Engineer: The target is a Rieske 2Fe-2S domain-containing protein from Streptomyces, possibly just one domain of it: MSSEYTRERKRHVVFALDELAPGTSRVAELGRRRILVVRDENGALHALSNLCPHQGGPLSGGSVERMWEADRPGEHRRSASRTVAVCPWHNFETDVSTGCSVWEPRPLRAATYRAEVEDGDVVVYV

The starting design is a 66-residue minibinder: GYEESIKFYLRRIINLVEEMDPEDKIVKKGFDEVVKRIKNEKDPKEIERYLKFNAVQFQKYLEEQQ

In silico complex, binder last:
């Protein structure tokens, strides 16, 4: 009970799951907040602020992609498990599960939120 | 524009490579891939993303040698 008083999270049904294909994202407008809801290529849901932590660009205007990985310099391959949102303004990449910037000398973080499937709907706790 | 960011990250990769063993085959092959990607990729957004990502990978490799 006491931990609930420090978390002001409310349940929102935002859209049906079948409206969000794997590997895509869609913005949910919750009052004045804009939440980017991502369904990654493995089907997992993520929710984060639509506001790019770099300079406030709209993540919904960009893309979601599997994160790049490399074993050696010059290489690149796609992660099996990690997904980034790529901001359309400056190519700023944000890990959708943690909200953390990737490939940046100064780390930045977007707010993240719980997202689940309930009775065939995407539900976000904000 | 991506031109200034592209120049910045390419210069950084060159500087990192110059701090490494010139006979290191992993570094040599890695830099050849950087040159190949720049020549073959037409979208400056994708060039910038690749260079930023690989500046990190070259930095990590240099740190592992020390």
């Amino acid at each position: 009970m006491s931990s609930e008083y420090t978390r002001e999270r409310k349940r929102h049904v935002v859209f049906a799951l079948d409206e969000l294909a794997p590997g895509t994202s869609r913005v949910a407008e919750l009052g004045r907040r804009r939440i980017l809801v991502v369904r990654d290529e493995n089907g997992a849901l993520h929710a984060l602020s639509n506001l790019c932590p770099h300079q406030g660009g709209p993540l919904s205007g960009g893309s979601v992609e599997r994160m790049w990985e490399a074993d050696r310099p010059g290489e690149h391959r796609r992660s099996a498990s990690r997904t980034v949102a790529v901001c359309p303004w400056h190519n700023f990449e944000t890990d959708v599960s943690t909200g953390c910037s990737v490939w940046e000398p100064r780390p930045l973080r977007a707010a993240t939120y719980r997202a689940e499937v309930e009775d065939g709907d995407v539900v976000v706790y904000v | 524009g991506y031109e200034e960011s592209i120049k910045f990250y390419l210069r950084r990769i060159i500087n990192l490579v110059e701090e490494m063993d010139p006979e290191d085959k992993i570094v040599k092959k890695g830099f050849d891939e950087v040159v190949k990607r720049i020549k073959n990729e037409k979208d400056p957004k994708e060039i910038e993303r690749y260079l930023k990502f690989n500046a990190v990978q070259f930095q990590k490799y240099l740190e592992e040698q020390q």

How does it sit?

Analyst: All structures and outcomes here are model predictions, so experiments might show something different. The binder leans mainly on helix 3. Its R49 forms salt bridges with target E65 and E93, and its F53 nestles among target W68, E69, A70, H76 and W103. Helices 2 and 3 both meet the target loop running from R72 to H76.

Engineer: What does the swap F58V do?

Analyst: It underperforms the starting design in silico. Valine still touches target P73, but binder I26 loses that proline and binder N54 stops resting against target G74. The larger ring probably helps seat this loop.

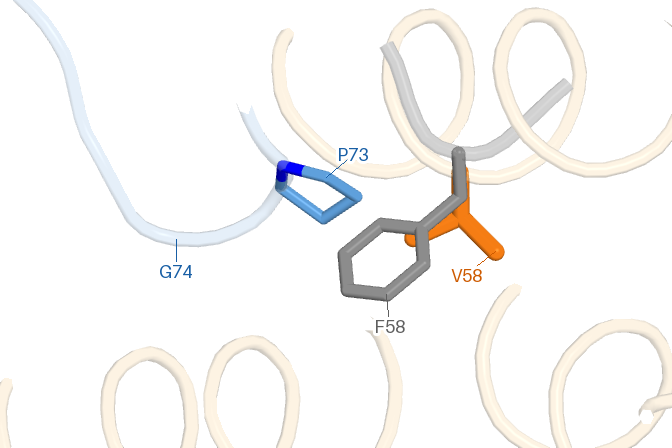
F58V near target P73 and G74, with the old side chain gray, the new one orange and target residues blue. Each close-up shows one of several predicted models, with close polar atoms joined by dashes; a bond that most other predictions lack is treated as absent in the text.

Engineer: And I26Y with R37A?

Analyst: Predicted affinity falls. Tyrosine keeps isoleucine's contact with target R72 but loses P73, while alanine gives up arginine's hydrogen bond to target H76. Either loss could matter.

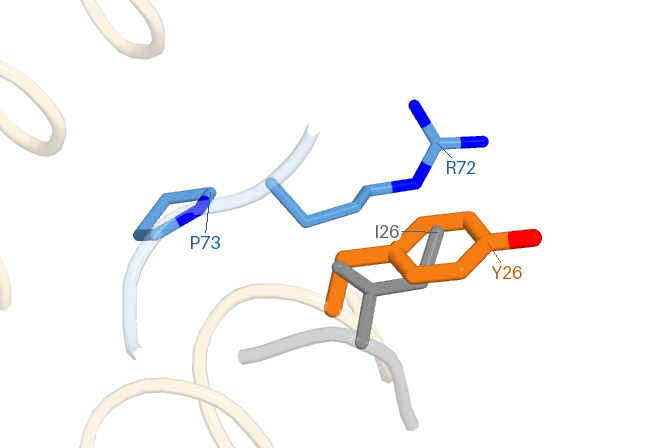
I26Y beside target R72 and P73.

Engineer: How about K45Q and Q57F?

Analyst: They are predicted to be severely damaging. Binder K45 originally makes a backbone hydrogen bond with target N91, and binder Q57 lies against target A70. The variant cannot be placed reliably, so the cause stays unclear.

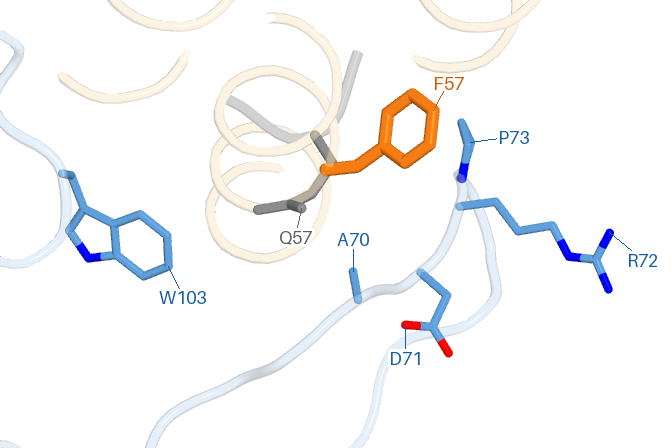
Q57F with target A70, R72, P73 and W103.

Engineer: What comes of R49K, N54D and F58L?

Analyst: Predicted affinity falls sharply, and the binding arrangement becomes uncertain. The swaps alter the residues holding target E65 and E93, the G74 backbone and P73 all at once, so none can be singled out.

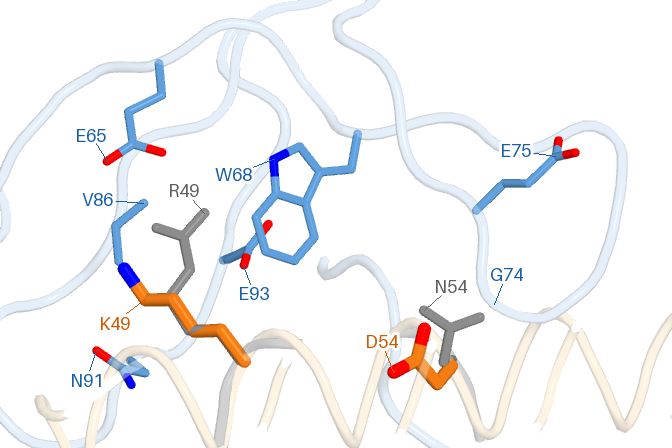
R49K and N54D, with the variant laid onto the earlier design's pose, near target E65, G74, E75 and E93.

Engineer: What about F53R alone?

Analyst: It underperforms in silico. Arginine keeps target W68 and W103 and gains a salt bridge to E93, but abandons E69, A70 and H76. The binder's hold on target N91 also thins. A new charge pair apparently cannot replace a ring filling this aromatic site.

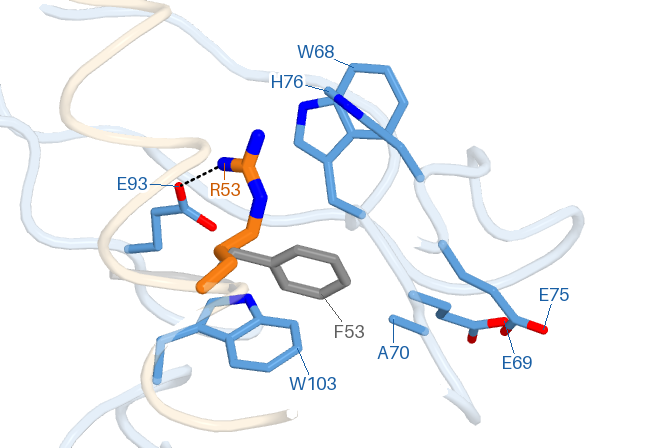
F53R among target W68, A70, H76, E93 and W103.

Engineer: And Y2H with V56L?

Analyst: The pair is predicted to be damaging. Histidine only grazes target N91, where tyrosine rests against it, while leucine keeps valine's contact with target W103. That hints at position 2, without isolating it.

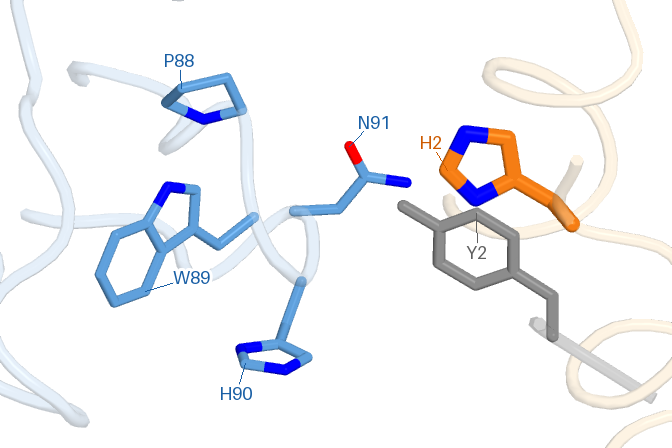
Y2H near target W89, H90 and N91.

Engineer: How does R37F fare?

Analyst: It outperforms the starting design in silico and becomes the best design so far. A hydrogen bond to target H76 gives way to phenylalanine lying against that histidine, whose ring seems to suit an aromatic neighbor.

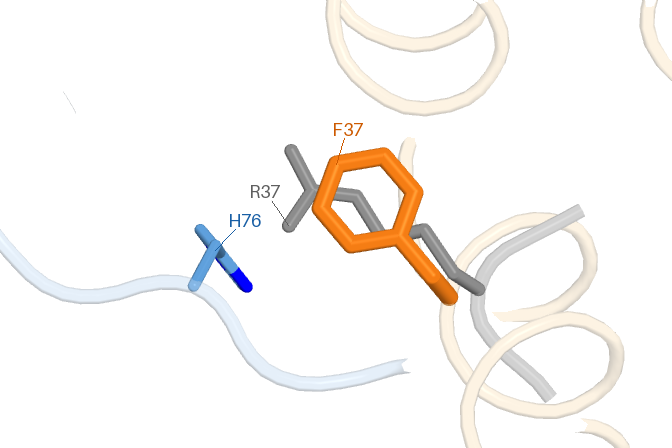
R37F beside target H76.

Engineer: With F37 carried forward, what do G1N and Q57E do?

Analyst: Predicted affinity drops steeply. Binder position 1 stays off the target. Glutamate at 57 keeps target A70 but loses P73, which glutamine touches in the best design so far, and binder K52 loses its salt bridge to target E104. Extra negative charge may suit this acidic surface poorly.

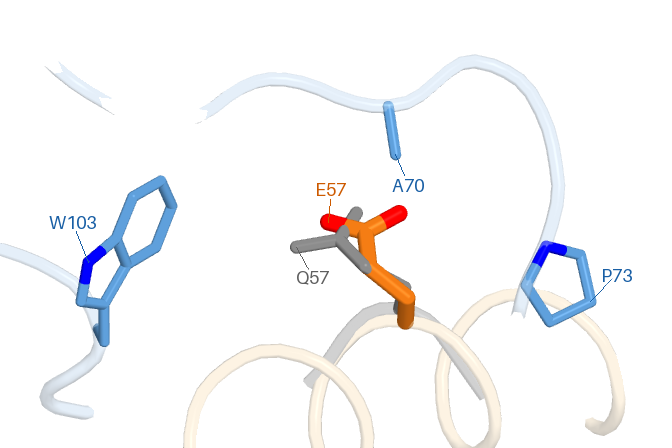
Q57E near target A70, P73 and W103.

Engineer: What about G30Q and N54P?

Analyst: They underperform badly in silico, leaving no trustworthy placement. Binder G30 skims target P73 and G74, and binder N54 now hydrogen bonds to the backbone of target G74 and E75. Proline cannot donate such bonds and may distort helix 3, while glutamine could crowd the loop.

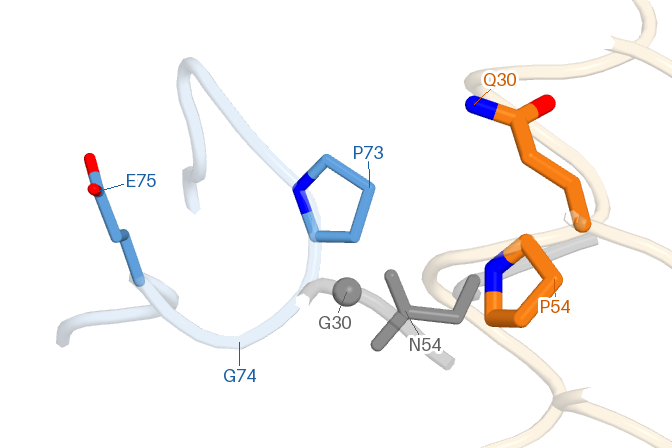
N54P and G30Q by target P73, G74 and E75.

Engineer: And F58A?

Analyst: It is predicted to be strongly damaging. Alanine loses target P73, as does binder I26, and binder N54 loses its bond to the target E75 backbone. Together with valine's milder setback, this suggests the site needs hydrophobic bulk.

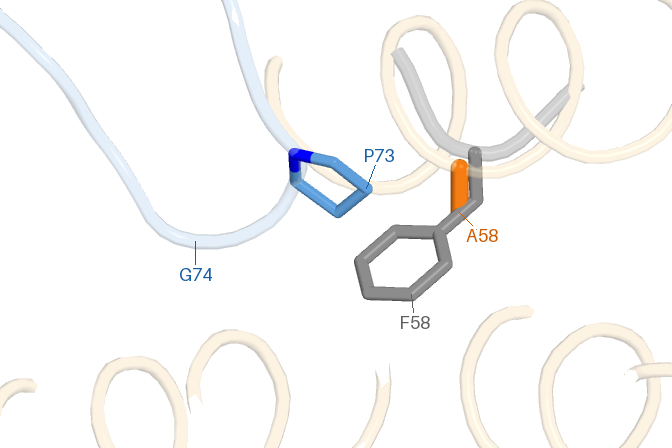
F58A near target P73 and G74.

Engineer: What happens with N54Q?

Analyst: It is predicted to be tolerated, with essentially no change, and is not carried forward. The longer amide still rests against target G74 and bonds to the backbone of G74 and E75, apparently doing the same job.

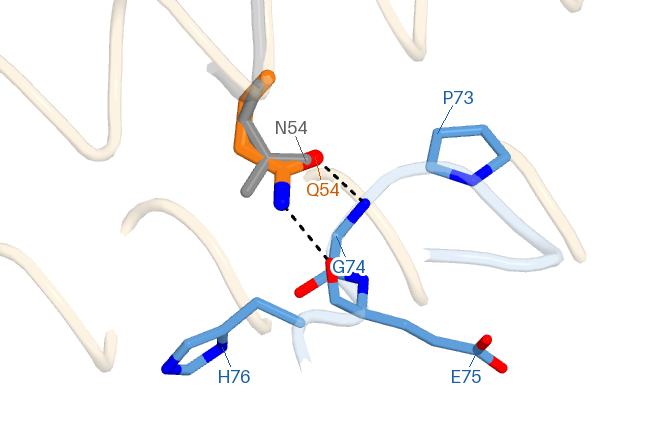
N54Q alongside target P73, G74, E75 and H76.

Engineer: How do E23N and E46I do?

Analyst: Predicted affinity rises, so both join F37 in the best design so far. Binder position 23 has no lasting target contact either way. Isoleucine at 46 only brushes target W68, but replaces a glutamate close to target E65. Relieving that repulsion is a plausible reason, though the round does not separate the swaps.

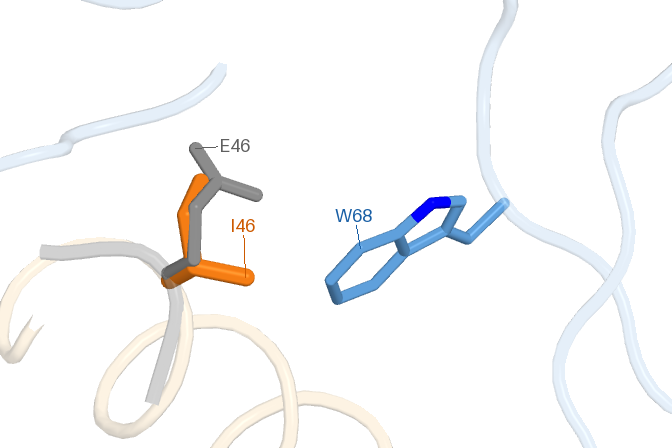
E46I beside target W68.

Engineer: What about E33Q, Y50E and K52L?

Analyst: The combination underperforms heavily in silico. Glutamine at 33 still touches target G74. Glutamate at 50 keeps target W68 and hydrogen bonds to H76, but loses tyrosine's packing against H76 and its bond to the G74 backbone. Leucine at 52 keeps target W103 but forfeits the E104 salt bridge. These losses may add up.

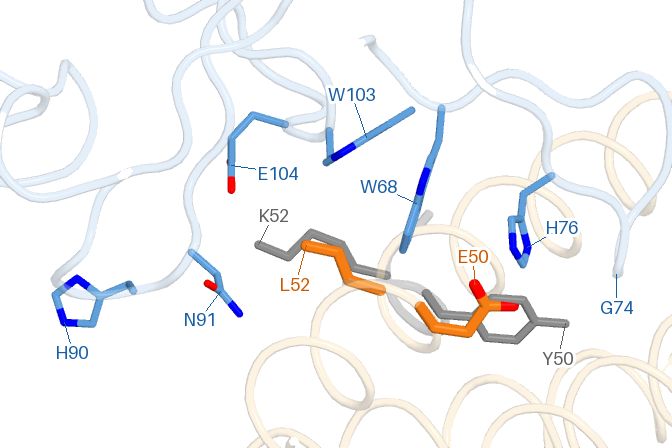
Y50E and K52L with target W68, G74, H76, W103 and E104.

Engineer: And I26F with N54H?

Analyst: Predicted affinity falls a long way. Phenylalanine at 26, like tyrosine earlier, keeps target R72 but loses P73. Histidine preserves the backbone bonds and touches more of the loop, yet binder Y50 loses its bond to target G74. Either ring might disturb the fit.

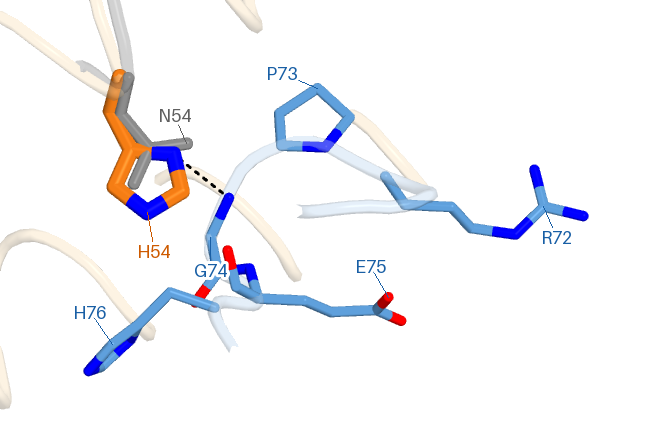
N54H against target P73, G74, E75 and H76.

Engineer: What do V27A, E33L and N54Q give?

Analyst: They are predicted to be advantageous, and all enter the best design so far. Leucine at 33 adds target E75 to its G74 contact and removes an acid from beside it. Position 27 stays away from the target, and Q54 retains the backbone bonds. Since N54Q alone is neutral, L33 is a tempting explanation, but A27 or the combination could matter.

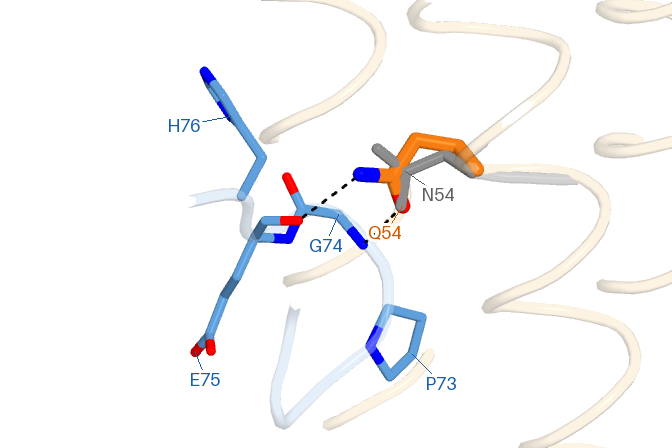
N54Q with target P73, G74, E75 and H76.

Engineer: How about K45M and R49K?

Analyst: This variant underperforms in silico. Methionine keeps the backbone bond to target N91 and adds packing there. Lysine preserves the salt bridges to target E65 and E93 but no longer reaches V86, and binder K52 sits less snugly against target E104. Arginine's shape may matter beyond its charge, though methionine could share the blame.

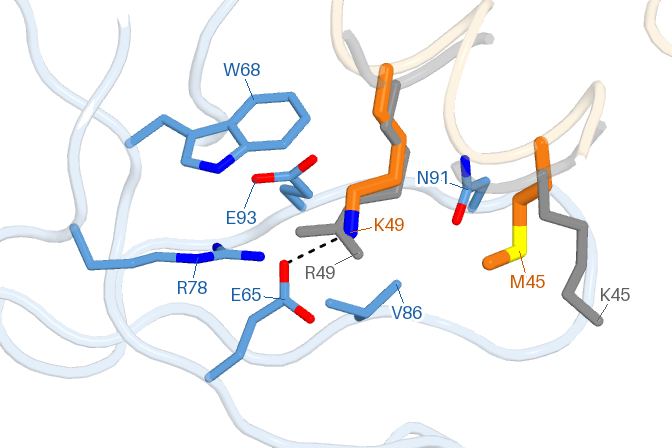
R49K and K45M near target E65, V86, N91 and E93.

Engineer: And E48I, R49E and F53L?

Analyst: They are predicted to be very damaging. Isoleucine loses glutamate's hydrogen bond to target N91. Glutamate at 49 pairs with target R78 but faces like charges at E65 and E93, the likeliest problem. Leucine at 53 keeps phenylalanine's partners.

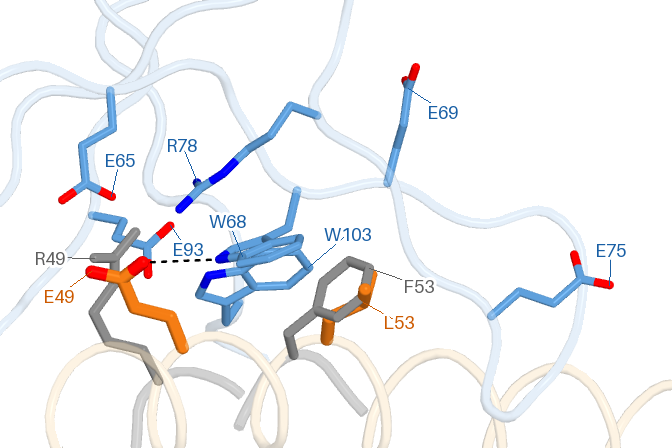
R49E and F53L among target E65, W68, R78, E93 and W103.

Engineer: What about I26N, G30E and E48D?

Analyst: Predicted affinity falls markedly. Asparagine at 26 loses target P73 and only skims R72, while aspartate at 48 still bonds to target N91. Glutamate at 30 gains a salt bridge with target R72 and meets P73, but binder L33 loses target E75, and binder K52 stops packing against target W103 and E104. The new charge pair apparently cannot compensate.

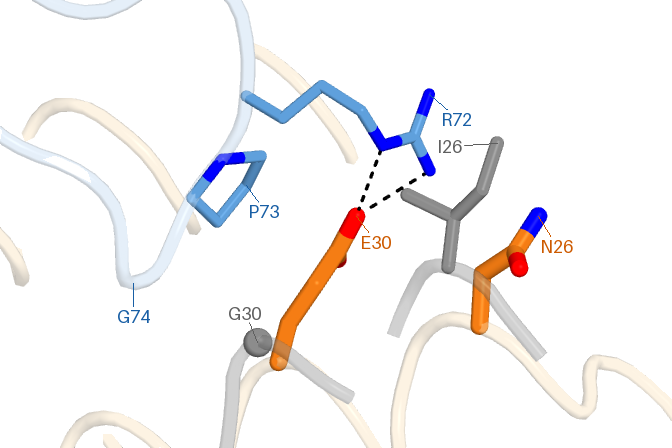
G30E and I26N by target R72, P73 and G74.

Engineer: Which design is best overall?

Analyst: The one carrying E23N, V27A, E33L, R37F, E46I and N54Q. It far outperforms the start in silico, with a confidently predicted interface: GYEESIKFYLRRIINLVEEMDPNDKIAKKGFDLVVKFIKNEKDPKIIERYLKFQAVQFQKYLEEQQ

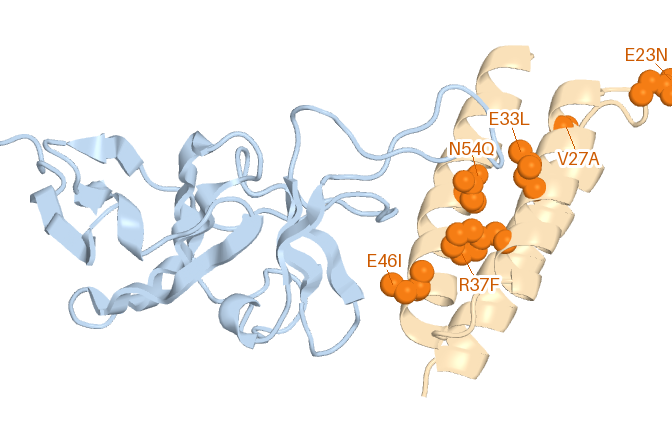
The whole final complex, with the target pale blue, the binder pale orange and side chains that differ from the start as orange spheres.

Engineer: So what does this target want from a binder?

Analyst: The predictions favor a helix 3 that combines positive charge with aromatic bulk. Binder R49 meets target E65 and E93, binder K52 meets target E104, and binder Y50 and F53 cover the region around target W68 and H76. Along the target loop, they favor a large hydrophobic residue at binder 58 and isoleucine at 26 against P73, an amide at 54 for the G74 and E75 backbone, and phenylalanine at 37 against H76. Binder Y2, K45 and E48 hold target N91. Hydrophobic residues at binder 33 and 46 also look useful, though their support comes from combined swaps.

The predictions argue against shrinking binder F58 or trading F53 for arginine. With less certainty, since other swaps accompany them, they also disfavor acids at binder 49, 50 or 57, replacements for I26 or G30, and proline at 54.